Fitting a nanobody to the helical face of SpoVG

A binder for this site on the putative septation protein SpoVG has to cover greasy side chains that lie among charged ones. The target's helices present phenylalanine, valine and leucine beside lysine, arginine and glutamate, while a neighbouring strand offers backbone hydrogen bonds. The problem is to bury the nonpolar surface without stranding the polar groups.

The target sequence is: MDITDIRIKKVESKNSGSKLLAYVAVTFDNCLVLHNIRVIKGQKGVFIAMPNRRTRVGEYKDIVHPISQDFRKTLQTSIFKEYVRENPADLELELDF

The starting design, a 120-residue nanobody, is: QVQLQESGGGLVQPGGSLRLSCAASGSISSDTFLGWYRQDPGKGRELVALIISEEYIYYAGSVKGRFTISRDNAKNTVYLEMSSLKPEDTAVYYCNALVISPNGLVTSFWGQGTQVTVSS

Nothing here has been made or assayed, so all structures and binding effects are predictions. Residues are numbered sequentially along each chain, without an antibody numbering scheme. Every substitution is in the binder, and target residues are identified as such.

At the start, the nanobody's CDR1 and CDR2 loops lie against the target's helices, its framework covers target Pro88, Leu91 and Glu92, and CDR3 reaches from target Phe80 to the strand at target Val46. Each trial modifies the reference, the best design so far, and is compared with it.

Trial 1. With phenylalanine in place of both Leu98 and Ile100 in CDR3, the design ranks far lower. In the reference, both residues rest on target Phe80, and Ile100 also meets target Thr77. The variant has no reliably modelled position on the target. Two new rings may crowd this patch, though neither can be blamed individually. The starting design remains the reference.

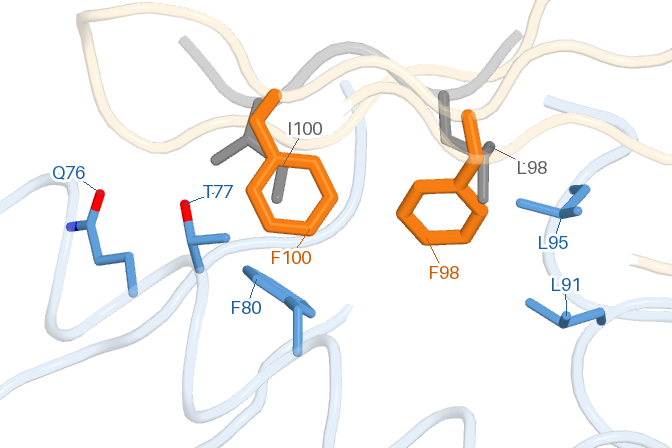
Phenylalanines at binder positions 98 and 100 near target Thr77, Phe80 and Leu91, with old side chains gray, new ones orange and target residues blue. These views use one predicted model apiece and draw its polar contacts as dashes; the text counts only contacts that most of the models share.

Trial 2. Isoleucine in place of Phe33 in CDR1 and of Val106 in CDR3 gives a large predicted gain. Ile33 keeps the ring's contacts with target Phe80 and Lys81 and adds target Val84. Ile106, like the valine, pairs its backbone with target Val46 and packs against that residue and target Phe80. Elsewhere, binder Asp31 gains a salt bridge to target Lys81, and binder Ile52 reaches target Arg85. Branched aliphatic groups may seat the loops better, but the credit belongs to the pair. This design becomes the reference.

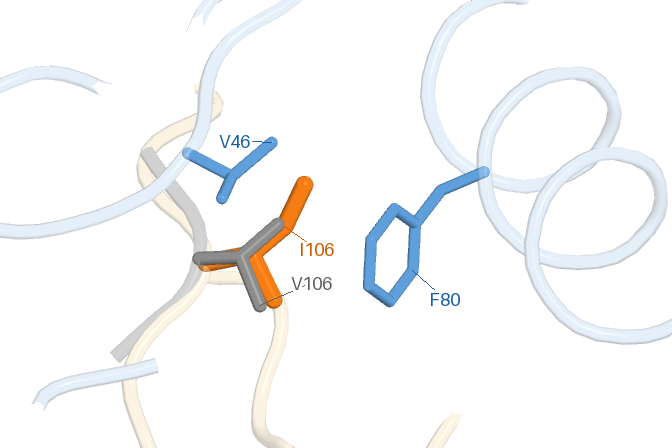
Isoleucine in place of Val106, beside target Val46 and Phe80.

Trial 3. Phenylalanine in place of Leu50 in CDR2, with tryptophan in place of Pro102 in CDR3, is predicted to bind much more weakly. Phe50 extends the leucine's contact with target Leu91 to target Val84 and Pro88, while position 102 only grazes target Gln69 either way. Binder Ser53 gains a hydrogen bond to target Lys81, but binder Leu47 loses target Pro88 and binder Ile52 loses target Arg85. The ring may win its contacts by displacing its neighbours. Neither substitution is kept.

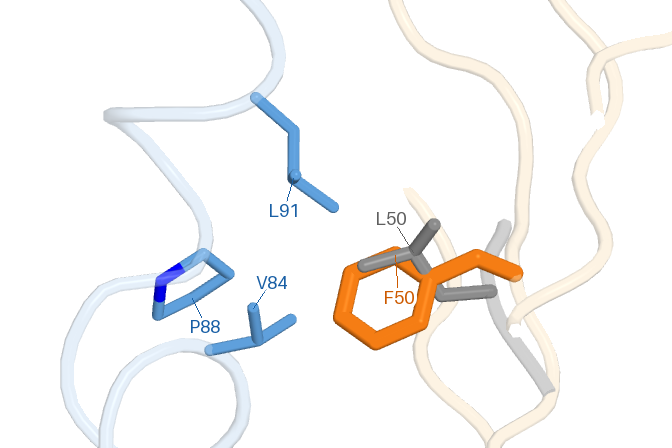
Phenylalanine in place of Leu50, with target Val84, Pro88 and Leu91.

Trial 4. For phenylalanine in place of Tyr56 in CDR2 and glutamine in place of Leu98, the predicted effect is strongly negative. Tyr56 lies against target Arg85 in the reference, and Leu98 sits among target Phe80, Leu91 and Phe97. The variant's placement is too uncertain to read contacts from. An amide in that oily cluster plausibly gives up water without finding partners, although the lost tyrosine hydroxyl may also matter. The reference stands.

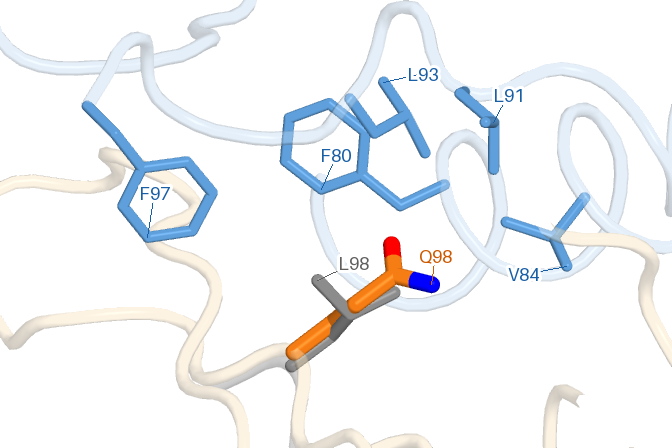
Glutamine in place of Leu98, among target Phe80, Leu91 and Phe97.

Trial 5. Proline in place of Leu98 and aspartate in place of Gly104, also in CDR3, make a design far inferior by the score. Where the glycine scarcely meets the target, Asp104 forms a salt bridge with target Arg72 and a hydrogen bond with target Gln76. Pro98, however, retains only target Phe80, giving up target Leu91 and Phe97. The new polar bonds may be too little to repay the lost packing and proline's constraint on the backbone. Both substitutions are dropped.

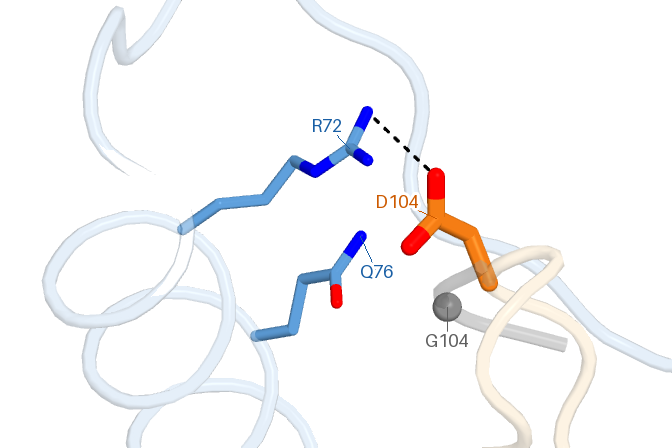
Aspartate in place of Gly104, with target Arg72 and Gln76.

Trial 6. With asparagine in place of Tyr56 and phenylalanine in place of Leu98, the ranking is essentially unchanged. Asn56 still lies against target Arg85, and Phe98 holds target Phe80 and Leu91 while losing target Phe97. Unless the effects cancel, position 56 can do without a ring and position 98 can accept one in this background. The reference stays as it is.

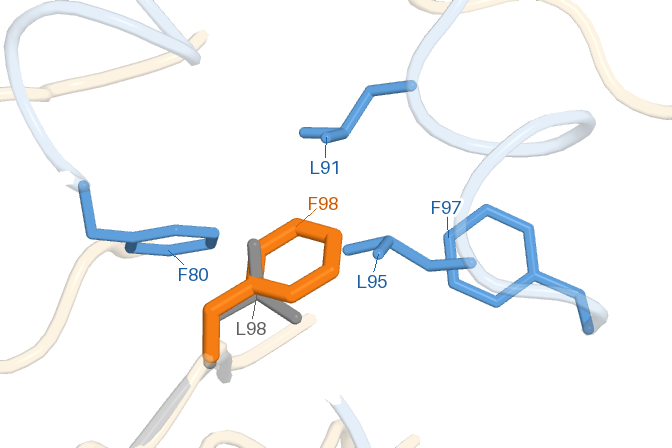
Phenylalanine in place of Leu98, near target Phe80, Leu91 and Phe97.

Trial 7. Leucine in place of Ile52 in CDR2, together with asparagine in place of Ser108 in CDR3, brings a predicted loss. Leu52 keeps target Val84 and Arg85 but lets go of target Lys81. Asn108 preserves the serine's contact with target Phe97 and adds a hydrogen bond to the backbone of target Leu95. Moving the side-chain branch away from the backbone may spoil the fit at position 52, though that change is not isolated. Neither is carried forward.

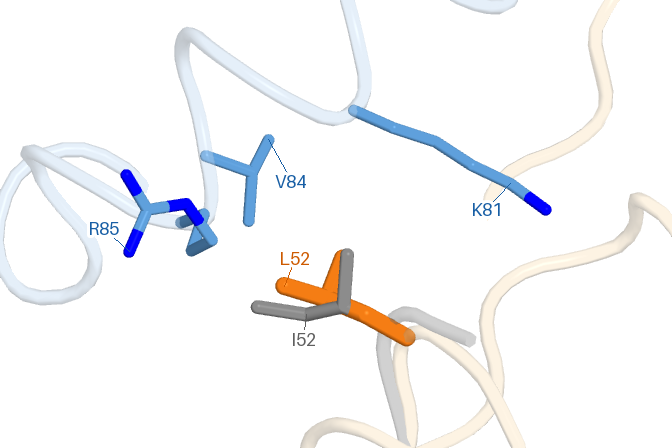
Leucine in place of Ile52, beside target Lys81, Val84 and Arg85.

Trial 8. Valine in place of Ile52 and phenylalanine in place of Ile100 yield a design that ranks higher. The shorter Val52 keeps target Lys81 but no longer reaches target Val84 or Arg85. Phe100 adds target Gln76 and Lys81 to the isoleucine's contacts with target Thr77 and Phe80. A broad ring lying along the helix is a plausible source of the gain. The same ring appears in trial 1, but with Phe98, Phe33 and Val106 around it, so its value may depend on its neighbours. This variant is the new reference.

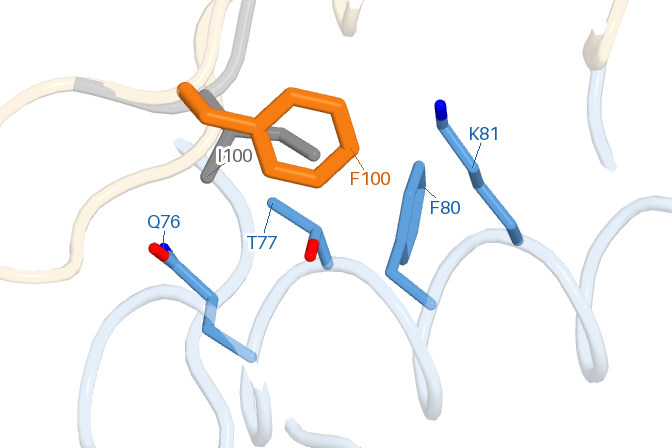
Phenylalanine in place of Ile100, with target Gln76, Thr77, Phe80 and Lys81.

Trial 9. The design with tyrosine in place of Phe100 and valine in place of Gly104 is predicted to bind far more weakly. Tyr100 touches target Thr77 and Phe80 but loses target Gln76 and Lys81. In the current reference, the backbone of Gly104 hydrogen-bonds to target Gln76, whereas Val104 makes no lasting contact, and binder Leu105 also leaves target Lys44. The added hydroxyl or the less flexible backbone could be shifting the loop. The reference is retained.

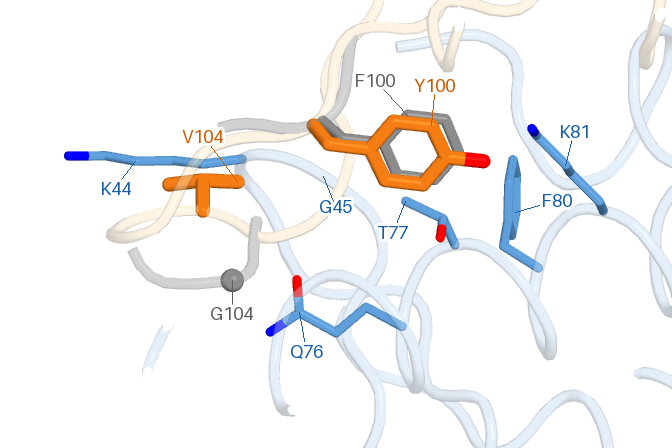
Tyrosine in place of Phe100 and valine in place of Gly104, with target Lys44, Gln76, Thr77, Phe80 and Lys81.

Trial 10. Glutamate in place of Leu50 and tryptophan in place of Phe100 produce a large predicted loss. No dependable binding geometry emerges. Leu50 normally covers target Leu91, a poor partner for a carboxylate, and tryptophan may be too bulky for the space that Phe100 fills along the helix. Either could account for the result, and both are set aside.

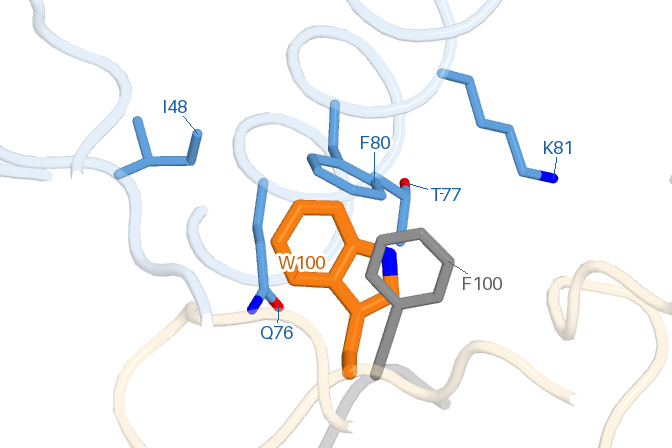
Tryptophan in place of Phe100, laid onto the reference's pose near target Gln76, Thr77, Phe80 and Lys81.

Trial 11. With threonine in place of Ser101 and isoleucine in place of Ser108, both in CDR3, the design ranks lower. Position 101 only brushes target Gln76 before and after. Ile108 trades the serine's contact with target Phe97 for target Leu95, and framework Tyr37 of the binder loses target Leu91. The larger side chain may rearrange the end of the target chain unhelpfully. The reference is unchanged.

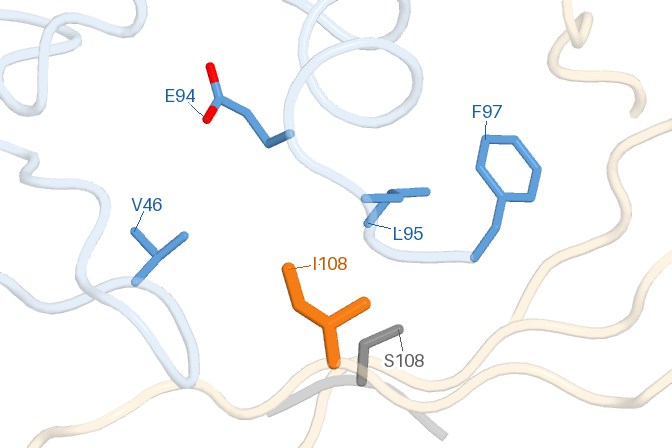
Isoleucine in place of Ser108, near target Leu95 and Phe97.

Trial 12. Lysine in place of Tyr56, with glutamine in place of Thr107 in CDR3, is inferior by the score. Gln107 makes a hydrogen bond to the backbone of target Lys44, which the threonine hardly touches. Lys56, though, sets a positive charge close to target Arg85, and repulsion is a likely cost. The framework contacts also shift: binder Tyr37 moves from target Leu91 to Glu92, and binder Leu47 loses its packing and backbone hydrogen bond with target Glu92. Neither substitution is adopted.

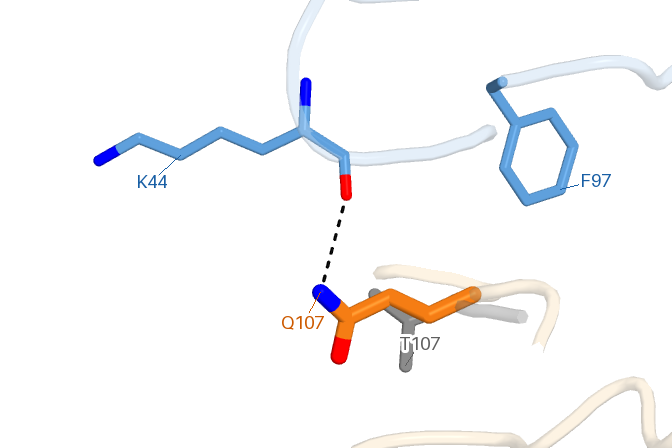
Glutamine in place of Thr107, with target Lys44 and Phe97.

Trial 13. Asparagine in place of both Phe100 and Ile106 has a strongly negative predicted effect. In the reference, both side chains pack on target Phe80, and Ile106 also lies against target Val46. The variant cannot be placed on the target with confidence. Small amides would leave this nonpolar surface poorly covered, which probably explains the loss. The reference carries on.

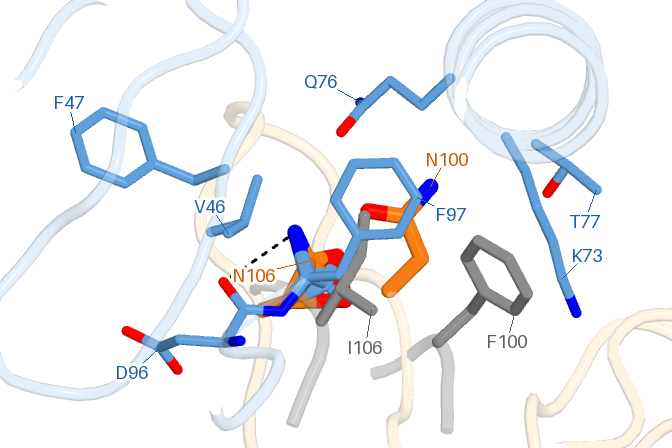
Asparagines at binder positions 100 and 106, near target Val46, Phe47, Gln76 and Thr77.

Trial 14. Alanine in place of Ile33, combined with asparagine in place of Phe100, ranks far below the reference. The original residues both contact target Phe80 and Lys81, and without them the modelled arrangement is unreliable. Each substitution removes hydrophobic bulk from the same stretch of helix, so their costs cannot be separated. Both are discarded.

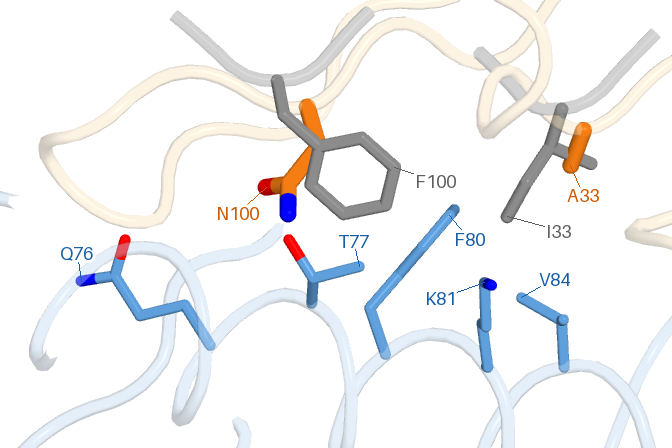
Alanine in place of Ile33 and asparagine in place of Phe100, near target Thr77, Phe80, Lys81 and Val84.

Trial 15. With alanine in place of Ser53 in CDR2 and serine in place of Ile106, predicted binding is much weaker. The variant's contacts are uncertain. Since Ser53 lies only at the fringe of target Lys81, position 106 is the likelier cause. Serine could still offer backbone pairing to target Val46, but it lacks the hydrocarbon to cover that residue and target Phe80. The reference holds.

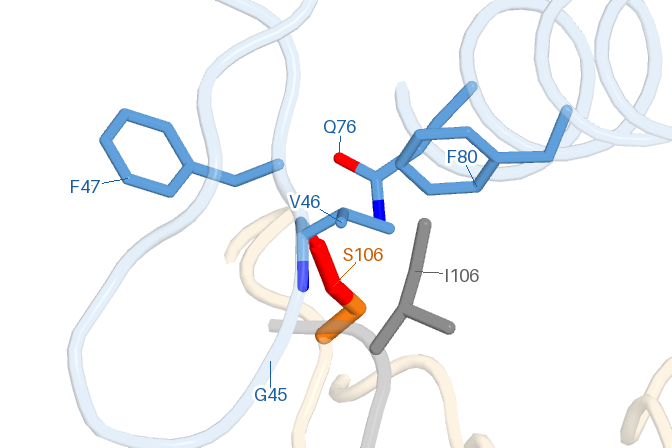
Serine in place of Ile106, near target Val46 and Phe80.

Trial 16. Proline in place of Leu98 and phenylalanine in place of Gly104 give a large predicted loss. Phe104 keeps the backbone hydrogen bond to target Gln76, pairs with the backbone of target Ile48, and packs widely, reaching target Phe47, Met50, Pro66 and Arg72. Meanwhile, Pro98 loses target Phe97, binder Phe100 loses target Lys81, and binder Asp31 loses target Thr77. As in trial 5, the proline may mask any benefit at position 104, so an extensive new interface is no guarantee of a gain. Neither is kept.

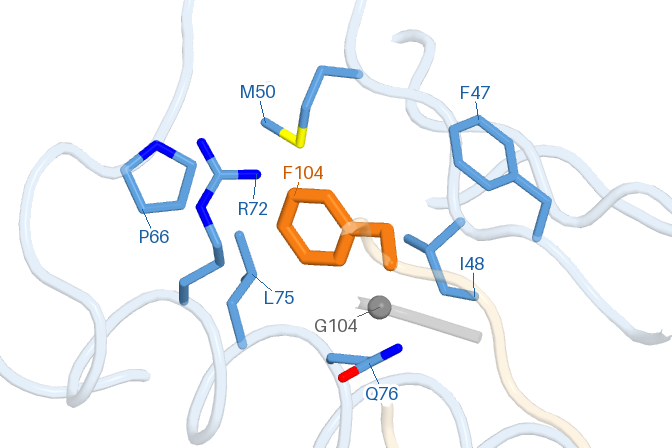
Phenylalanine in place of Gly104, among target Phe47, Ile48, Met50, Pro66, Arg72 and Gln76.

Trial 17. Arginine in place of Asp31 in CDR1 and threonine in place of Leu98 leave the design far inferior by the score. Asp31 touches target Thr77 and forms a salt bridge with target Lys81, while Leu98 packs on target Phe80 and Phe97. The variant has no trustworthy modelled complex. Reversing the charge beside a lysine and shortening a hydrophobic anchor are both plausible penalties. The reference remains.

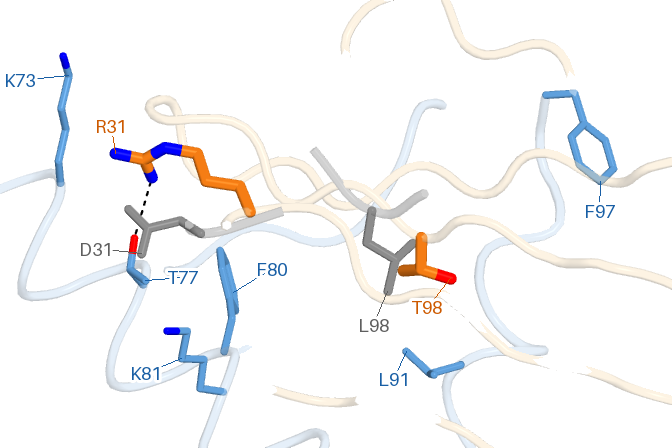
Arginine in place of Asp31 and threonine in place of Leu98, near target Thr77, Phe80, Lys81 and Phe97.

Trial 18. For asparagine in place of Asp31 and phenylalanine in place of Tyr56, the predicted effect is negative. Asn31 still touches target Thr77, but the salt bridge to target Lys81 becomes a neutral hydrogen bond. Phe56 rests on target Arg85 as the tyrosine does. The lost charge is the clearest change in the contacts, although the missing hydroxyl may contribute. Both substitutions are left behind.

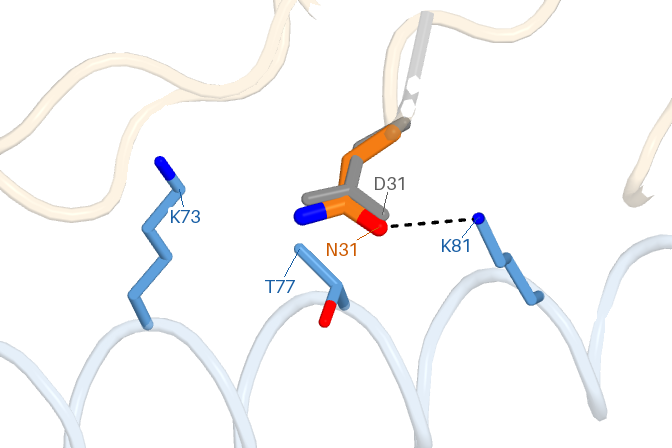
Asparagine in place of Asp31, with target Lys73, Thr77 and Lys81.

Trial 19. With isoleucine in place of Val52 and glutamate in place of Ser101, the design is predicted to bind more tightly. The restored Ile52 keeps target Lys81 and recovers target Val84 and Arg85. Glu101, like the serine, only skims target Gln76, so its contacts reveal no benefit. Fuller packing at position 52 is a reasonable explanation, and it would suggest that Phe100 drives the gain in trial 8, though neither trial isolates a substitution. This design becomes the reference.

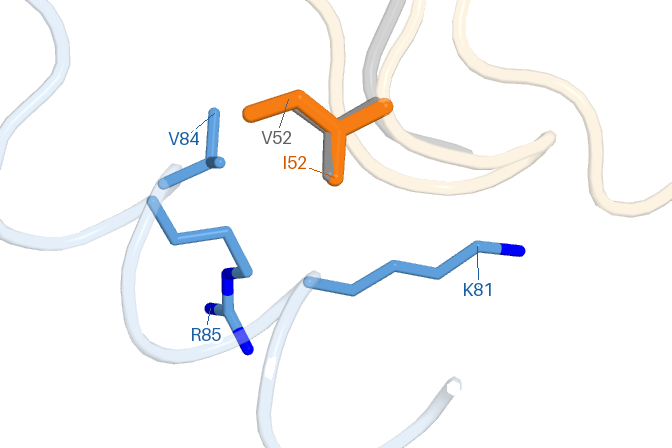
Isoleucine in place of Val52, with target Lys81, Val84 and Arg85.

The best design overall comes from trial 19. It ranks far higher than the start, has a confidently modelled interface, and differs by Ile33, Phe100, Glu101 and Ile106.

Its sequence is: QVQLQESGGGLVQPGGSLRLSCAASGSISSDTILGWYRQDPGKGRELVALIISEEYIYYAGSVKGRFTISRDNAKNTVYLEMSSLKPEDTAVYYCNALVFEPNGLITSFWGQGTQVTVSS

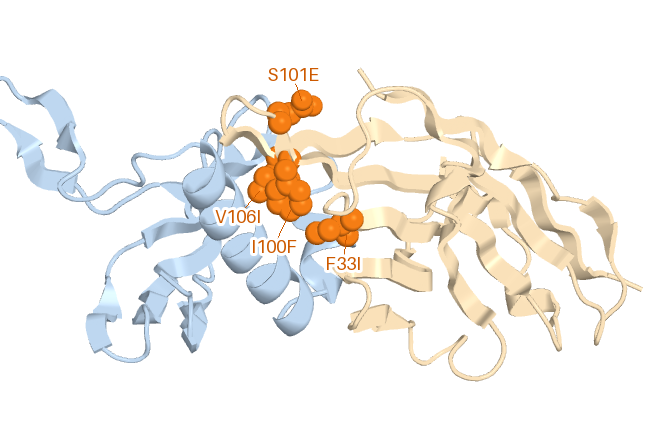
The whole final complex, with the target pale blue, the binder pale orange and the side chains that differ from the start as orange spheres.

The predictions favor a closely fitted hydrophobic cover for target Phe80, supplied by binder Ile33, Leu98, Phe100 and Ile106, with Ile106 also pairing its backbone with target Val46. Position 98 appears to tolerate phenylalanine in at least one background. Around this centre, they favor an acidic residue at binder position 31 for target Lys81, isoleucine at 52 along target Lys81, Val84 and Arg85, and leucine at 50 over target Leu91. The best design also retains Gly104 beside target Gln76, a small Ser108 against target Phe97, and the framework contacts of Tyr37 and Leu47 with target Pro88, Leu91 and Glu92.

Because the substitutions come in pairs, the cautions are inferences. The predictions disfavor small or polar replacements around target Phe80, proline at binder position 98, rings larger than phenylalanine at 100, and positive charge facing target Lys81 or Arg85. They favor added contacts chiefly when the existing packing survives.